How does a binder grip a surface that is mostly comfortable in water? This site on the SpoIIAA-like protein from Ekhidna offers a small nonpolar patch on a helix, along with lysines, acidic residues and exposed backbone. Burying such polar groups costs energy unless the binder replaces their hydrogen bonds to water.

Target sequence: MPIDQTTYKGKKIITVSYEDFQSKELMIESAKRLADYILSQPEDHIRVFMDLNEALGSREFMAASKAARLRVYAEKTTTSAAIGVTGMKKVLLKGYNAISKSKGVVPFDTKEQALEYLISDGEE

Starting nanobody: QVQLVESGGGLVQPGGSLRLSCVASGFIFDVQASNWFRQAPGKEREFVAGVLYEVGATYYADSVKGRFTVSRDDAKNTVYLQMNSLKPEDTGVYYCKRLVRGSREALWGQGTQVTVSS

The predicted pose of the binder on its target:
Amino acid sequence: MPIDQTTYKGKKIITVSYEDFQSKELMIESAKRLADYILSQPEDHIRVFMDLNEALGSREFMAASKAARLRVYAEKTTTSAAIGVTGMKKVLLKGYNAISKSKGVVPFDTKEQALEYLISDGEE
Amino acid sequence: QVQLVESGGGLVQPGGSLRLSCVASGFIFDVQASNWFRQAPGKEREFVAGVLYEVGATYYADSVKGRFTVSRDDAKNTVYLQMNSLKPEDTGVYYCKRLVRGSREALWGQGTQVTVSS
Repeated sequence: MPIDQTTYKGKKIITVSYEDFQSKELMIESAKRLADYILSQPEDHIRVFMDLNEALGSREFMAASKAARLRVYAEKTTTSAAIGVTGMKKVLLKGYNAISKSKGVVPFDTKEQALEYLISDGEE
Repeated sequence: QVQLVESGGGLVQPGGSLRLSCVASGFIFDVQASNWFRQAPGKEREFVAGVLYEVGATYYADSVKGRFTVSRDDAKNTVYLQMNSLKPEDTGVYYCKRLVRGSREALWGQGTQVTVSS
């Protein structure tokens, strides 16, 4: 699970992809790893880009992701965007996003669209 | 701009108790979470306790579990930290932090000193 940092138009963005995470067990662990990484950052607001093309969706991964989200929301605000949300992943993401008043993870067709969303002004 | 003001700090002997308050100076719509952090001299600021409003869950650092309790009074825009069984290692400046849903910046208070002298 590569978790990296990049800068897009002067804003720090945490990037996540799921190459080599081709099992249910690895995907469940990835939710914990991402939350730990986000919580280790010094900023109060974290921007996250997710490439879900290689991600393996499951009910267990969604449960782990929901729990990890609560851990993060106790300490950080986030803006999250994803690509590679097709088929069953759309259904899983819709369920994930419905558990909170926060926007959750917003899907986009392209990485550029996702990055533009992540750096947009006007969130209060 | 809403400001957060901590109070209730002071000098206390080991084993003693203090109650900290964090009052917001105005209405904060759509609060996500309230937190207490502390910073000892020469150390980085560390998480102590918090509450996530949407689900009502409370969270504590391992070093304070069973001794500290976070609570809130929404009518007064106030969050409390009850600190019992205080130890010298609890000494530091205690800050409250408030997260507003959708905001890109947290609100921070100025801090209140807690000193536990052995």

All structures and binding effects here are computed predictions, not experimental findings. Residues are numbered sequentially along each chain, without an antibody scheme.

At the start, the binder's Gln32, Ala33, Asn35 and Leu52 meet the target's helix around Tyr73 and Ala74. Its CDR3 loop reaches the neighbouring strands and loops. This design is the first running best, and each variant is built on and compared with the running best of the moment.

What happens when E54A, S103G and A106S are made together? The binder's Glu54, in CDR2, hydrogen-bonds to target Ser100 and the Lys101 backbone. In CDR3, the Ser103 backbone bonds to target Thr77, and Ala106 rests against target Asp44.

Result: The variant ranks far lower, with no reliable binding geometry. Losing the glutamate's hydrogen bonds or loosening the loop with glycine could be responsible, but the effects cannot be separated.

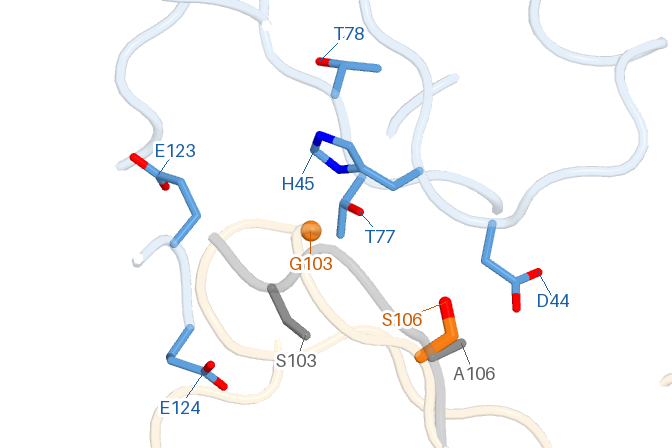
S103G and A106S overlaid on the earlier pose, with old side chains gray, new ones orange and target residues, including Asp44, His45 and Thr77, blue. Dashes in these pictures mark polar contacts in a single prediction; a bond that most other predictions lack is treated as absent in the text.

What does S103D do alone, at a position whose contact with target Thr77 runs through the backbone?

Result: It comes out behind, and its placement is uncertain. The added negative charge may sit poorly near the target's Glu123 and Glu124.

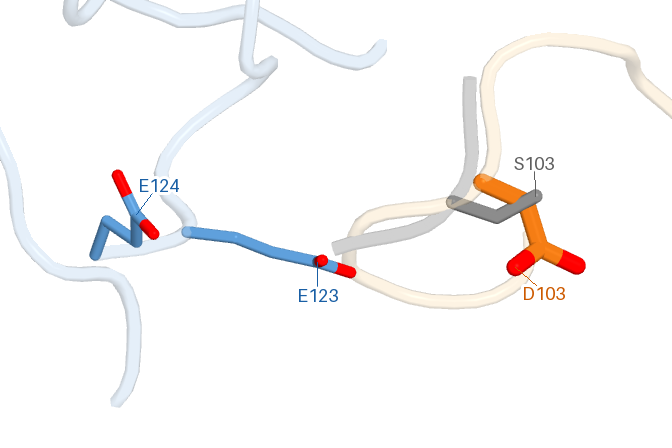
S103D with target Glu123 and Glu124.

Leu99 in CDR3 lies against target Glu75, Lys76 and Thr77. How does its isomer fare in L99I?

Result: The substitution is predicted to weaken binding greatly, and no dependable pose emerges. Isoleucine is just as large but branches closer to the backbone, so shape probably matters here.

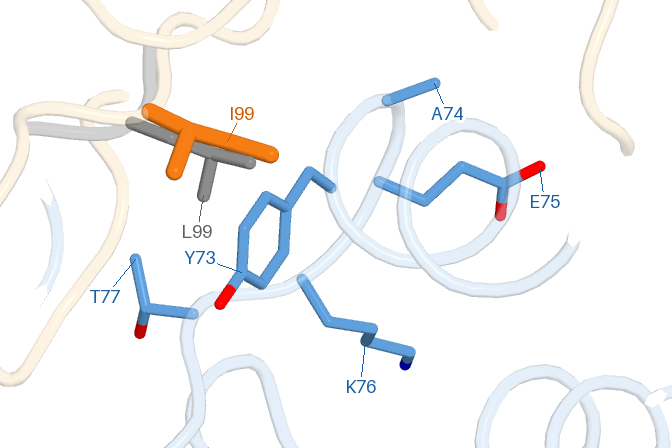
L99I with target residues Tyr73 through Thr77.

Arg101 in CDR3 leans on target Lys101 and Ser102 and hydrogen-bonds to the serine. What follows from R101Q?

Result: This variant falls far behind and cannot be placed confidently. Glutamine can still form hydrogen bonds, but it may lack the reach that this loop requires.

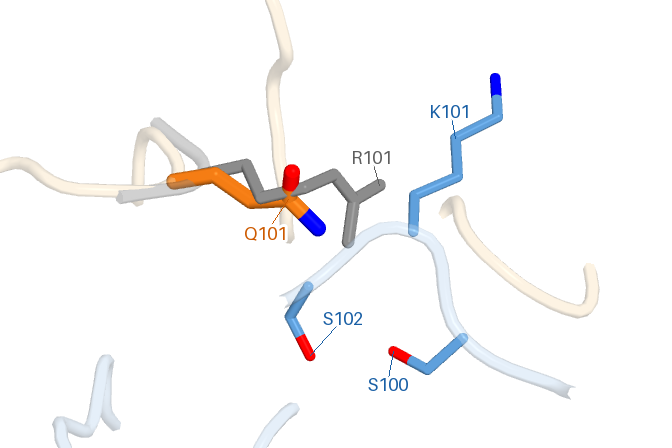
R101Q with target Ser100, Lys101 and Ser102.

What about E105T, which replaces a CDR3 glutamate that has no consistent contact with the target?

Result: It ranks higher and becomes the running best. Thr105 makes no lasting contact either, so contacts do not explain the gain. Removing a negative charge near an acidic part of the target is one possibility.

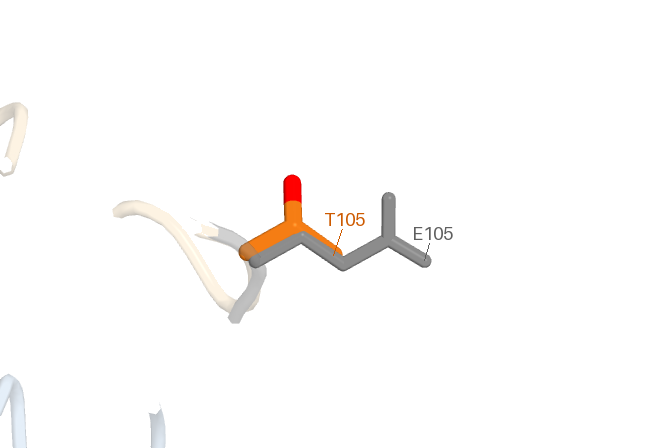
E105T, with no target residue close enough to draw.

How do E54M, V100Q and R104T fare together? Binder Glu54 bonds to target Ser100 and Lys101, while Val100 in CDR3 grazes target Thr77. Arg104, also in CDR3, contacts target His45, Thr79 and Asp121, hydrogen-bonding to Thr79, but sits near the like charge of target Arg47.

Result: The combination ranks far lower and has no trustworthy pose. It removes two hydrogen-bonding side chains from their partners, though no single substitution can be blamed.

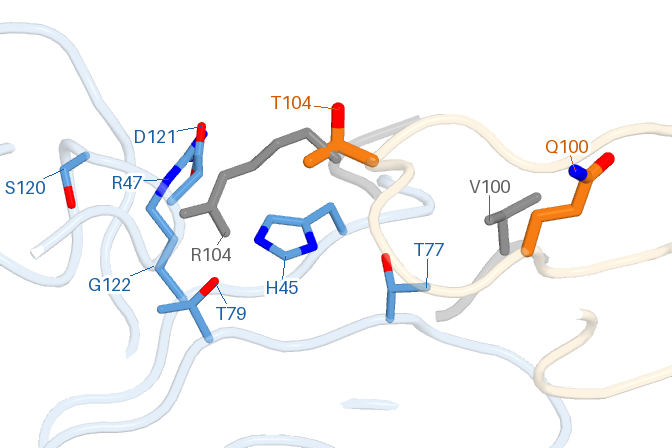
R104T and V100Q with target residues including His45, Arg47, Thr77 and Thr79.

What if R104S alone removes that arginine, with both its bond to target Thr79 and its closeness to target Arg47?

Result: Binding is predicted to weaken sharply, and the pose becomes uncertain. In this version of the loop, the arginine's contacts apparently outweigh any repulsion.

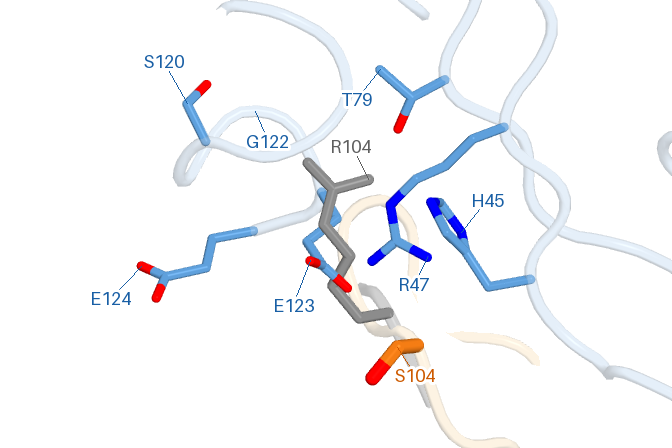
R104S with target residues including His45, Arg47 and Thr79.

Neither Val31 in CDR1 nor Tyr53 in CDR2 touches the target consistently. What do V31T and Y53W do?

Result: The pair comes out behind. Neither new residue engages the target, and binder Arg104 loses its hydrogen bond to target Thr79, which suggests an indirect effect.

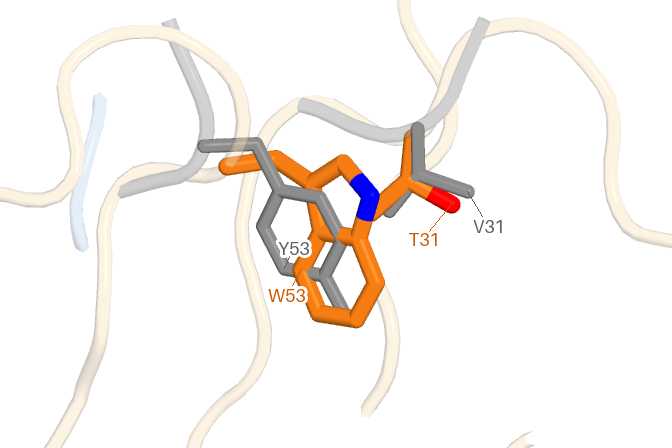
V31T and Y53W, with no target residue close enough to draw.

How does G102N combine with R104T? Gly102 in CDR3 has no regular partner, while Arg104 still lies against target His45, Thr79 and Asp121.

Result: The variant comes out ahead, and both substitutions join E105T in the running best. Asn102 brushes target Ser102 and Lys103. Thr104 keeps contact with target His45 and Asp121, giving up the Thr79 bond but escaping the repulsion from Arg47. The asparagine may help make a short residue at 104 acceptable, although neither change is tested alone.

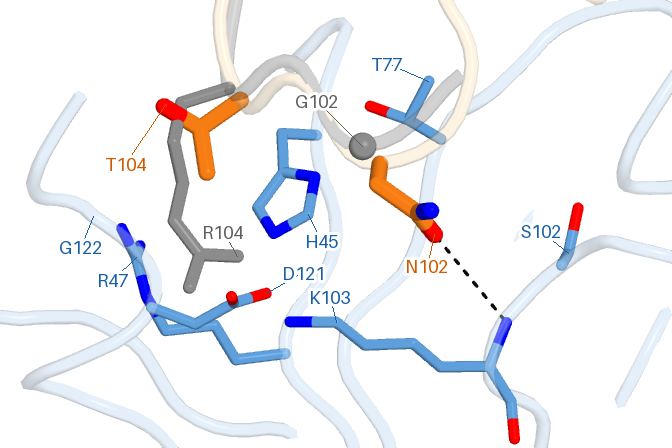
R104T and G102N with target residues including His45, Ser102, Lys103 and Asp121.

Tyr59 in CDR2 rests on target Ala74. What is the effect of the smaller ring in Y59H?

Result: It ranks lower. His59 only grazes Ala74, and the binder's framework residue Phe47 loses contact with target Glu75. Looser packing on the helix is the likely cost.

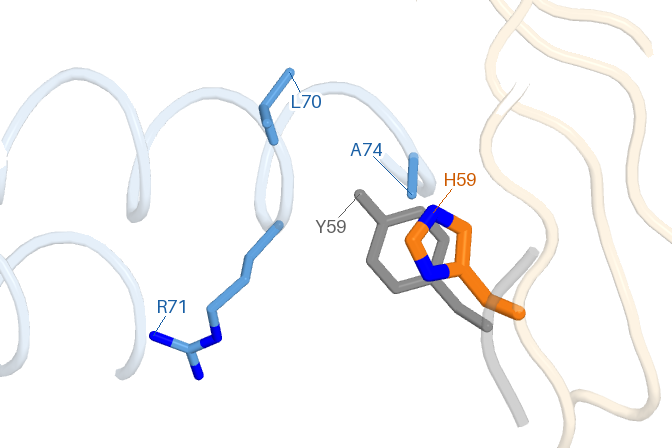
Y59H with target Leu70, Arg71 and Ala74.

What happens when Y59H comes with T104S and A106N? Beforehand, binder Tyr59 touches target Ala74, Thr104 touches target His45 and Asp121, and Ala106 touches target Asp44.

Result: This variant ranks higher, and all three substitutions are carried forward. Asn106 stays against Asp44 and adds a hydrogen bond to target Thr77, Ser104 keeps the threonine's partners, and His59 again only grazes Ala74. Binder Asn102 settles onto target Ser102, while binder Phe47 and Lys97 lose their contacts with target Glu75 and Ser103 loses its bond to target Thr77. Since Y59H alone ranks lower, the gain probably comes from the CDR3 changes.

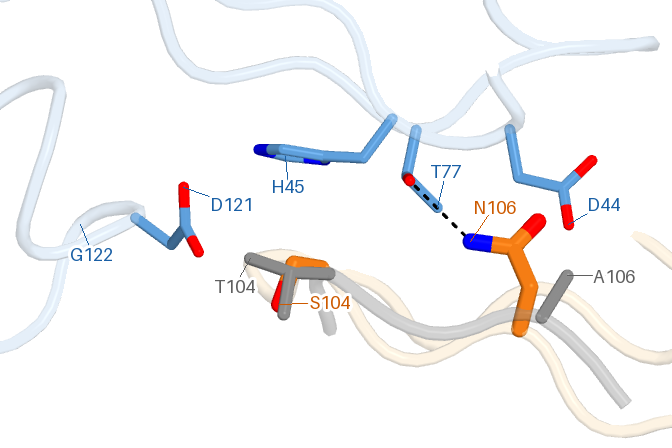
T104S and A106N with target residues including Asp44, His45, Thr77 and Asp121.

How does CDR3 respond to K97F, N102T and S104T? Lys97 forms a salt bridge with target Asp44, Asn102 now hydrogen-bonds to the backbone of target Lys101 and Lys103, and Ser104 meets target His45 and Asp121.

Result: The prediction puts it far behind, without a reliable pose. Threonine at 104 is tolerated in an earlier running best, so suspicion falls on the loss of the salt bridge or of the asparagine's bonds.

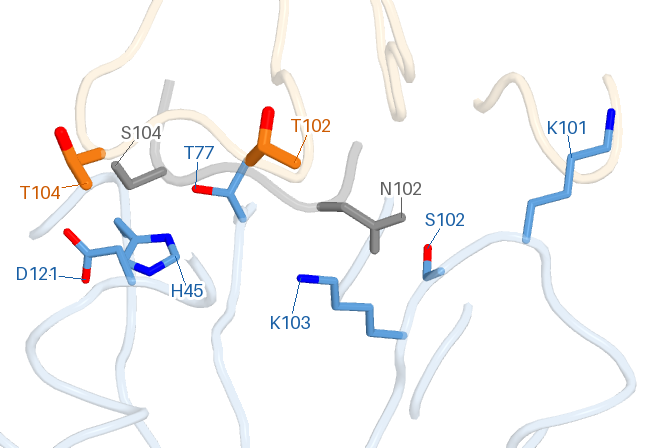
S104T and N102T overlaid on the earlier pose, with target residues including His45, Lys101, Lys103 and Asp121.

What do A33L, N35F and L99D do at the helix? In CDR1, Ala33 touches target Ala74 and Asn35 bonds to its backbone, while Leu99 in CDR3 covers target Glu75 through Thr77.

Result: They are predicted to weaken binding greatly, leaving no well-defined complex. The larger side chains may crowd the helix, and aspartate would put a negative charge beside target Glu75. Any of the three could contribute.

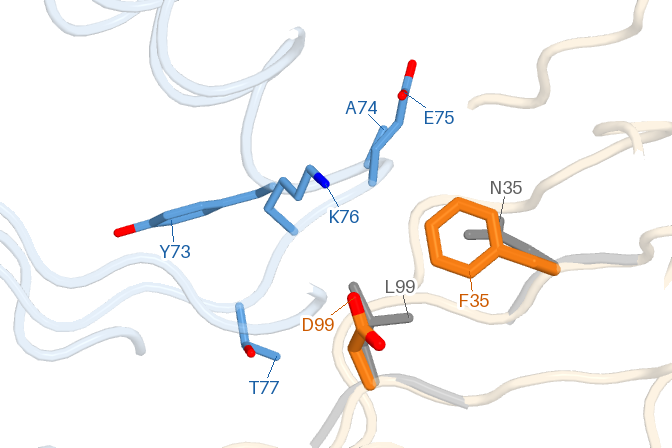
L99D and N35F overlaid on the earlier pose, with target residues Tyr73 through Thr77.

Binder Asn106 touches target Asp44 and hydrogen-bonds to target Thr77. What does N106L, similar in size but nonpolar, change?

Result: The variant ranks far lower. Leu106 still touches Asp44 but cannot make the side-chain bond. Elsewhere, binder Ala33 leaves target Ala74, Glu54 trades its bond to target Ser100 for contacts with target Arg69 and Ile99, and Arg101 shifts toward target Tyr73. The Thr77 bond seems to help hold the whole binder in position.

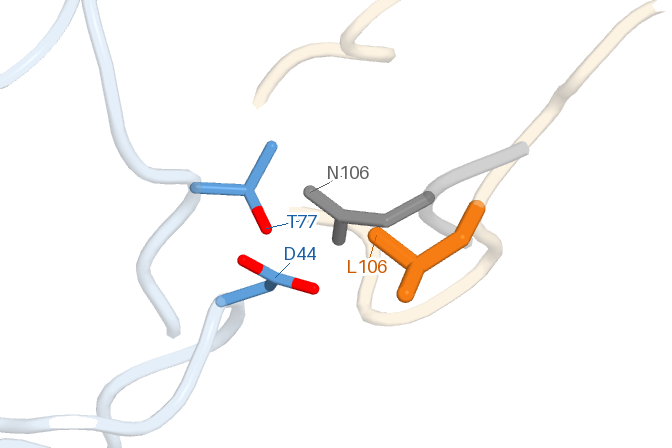
N106L with target Asp44 and Thr77.

What does V31T do by itself, given that this CDR1 valine has no stable target contact?

Result: It comes out ahead and enters the running best. Thr31 has no regular partner either, so the contacts offer no explanation. The earlier setback alongside Y53W may reflect the tryptophan or the different background.

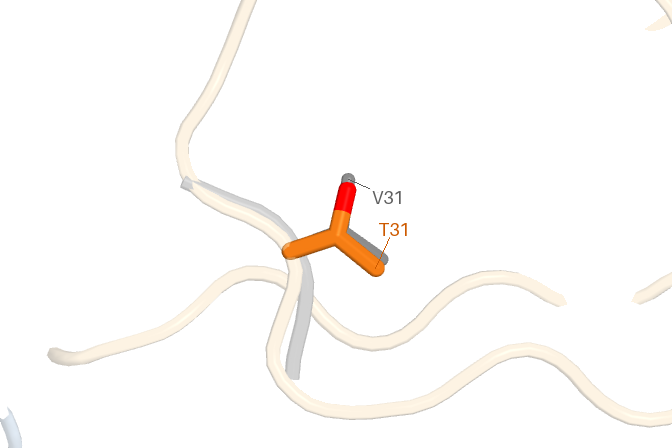
V31T, with no target residue close enough to draw.

Binder Ser104 touches target His45 and Asp121. What happens at this position with S104G?

Result: The variant falls far behind, with no dependable pose. Glycine probably gives up those contacts and makes the loop too flexible.

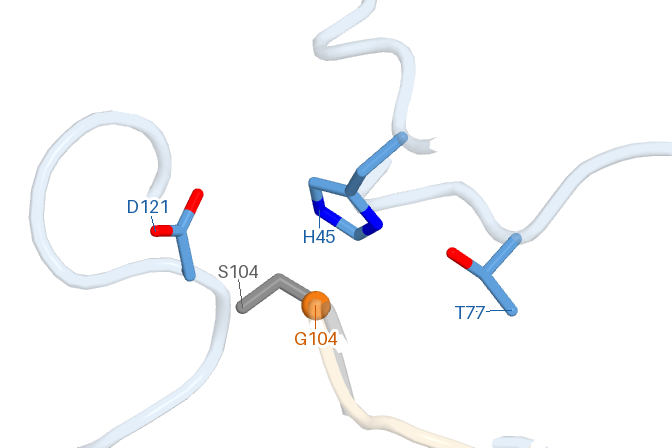
S104G with target His45, Thr77 and Asp121.

How do V55I and R101Y fare? Val55 in CDR2 grazes target Leu70, and binder Arg101 lies along target Lys101 and Ser102.

Result: The pair ranks far lower. Ile55 still only grazes Leu70, while Tyr101 keeps the arginine's partners and adds target Tyr73. Binder Asp30 gains a salt bridge to target Lys101 and Ser103 regains its bond to target Thr77, but Glu54 loses its bond to target Ser100. Added contacts therefore need not mean improvement. Given the R101Q result, losing the arginine is the likelier cause.

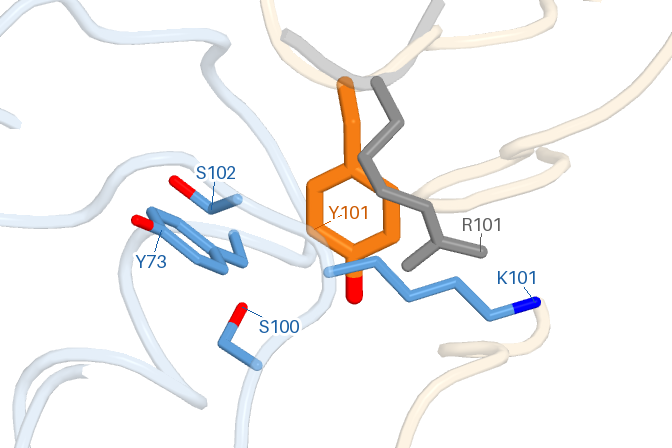
R101Y with target Tyr73, Ser100, Lys101 and Ser102.

The best design overall carries V31T, Y59H, G102N, R104S, E105T and A106N. It ranks far higher than the start and has a confidently predicted interface.

Final sequence: QVQLVESGGGLVQPGGSLRLSCVASGFIFDTQASNWFRQAPGKEREFVAGVLYEVGATHYADSVKGRFTVSRDDAKNTVYLQMNSLKPEDTGVYYCKRLVRNSSTNLWGQGTQVTVSS

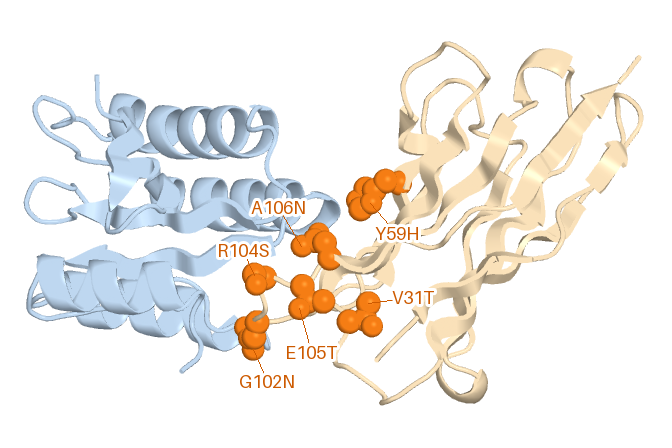
The whole final complex, with the target pale blue, the binder pale orange and side chains that differ from the start as orange spheres.

The predictions favor a binder that combines close nonpolar packing with well-placed hydrogen bonds. At the target's helix, binder Gln32 and Asn35 bond to the backbone, while a small Ala33 and the leucines at 52 and 99 supply the fit. Toward target Asp44 and Thr77, the favored design offers a positive Lys97 and a hydrogen-bonding Asn106. Along the target loop from Ser100 to Lys103, it uses Glu54, a long Arg101 and the amide of Asn102. Serine or threonine serves at binder position 104, but only in the designs that also carry Asn102, and threonines are favored at 31 and 105 without direct contact. The predictions argue against reshaping Leu99, replacing Arg101, or placing aspartate at 103, glycine at 104 or leucine at 106.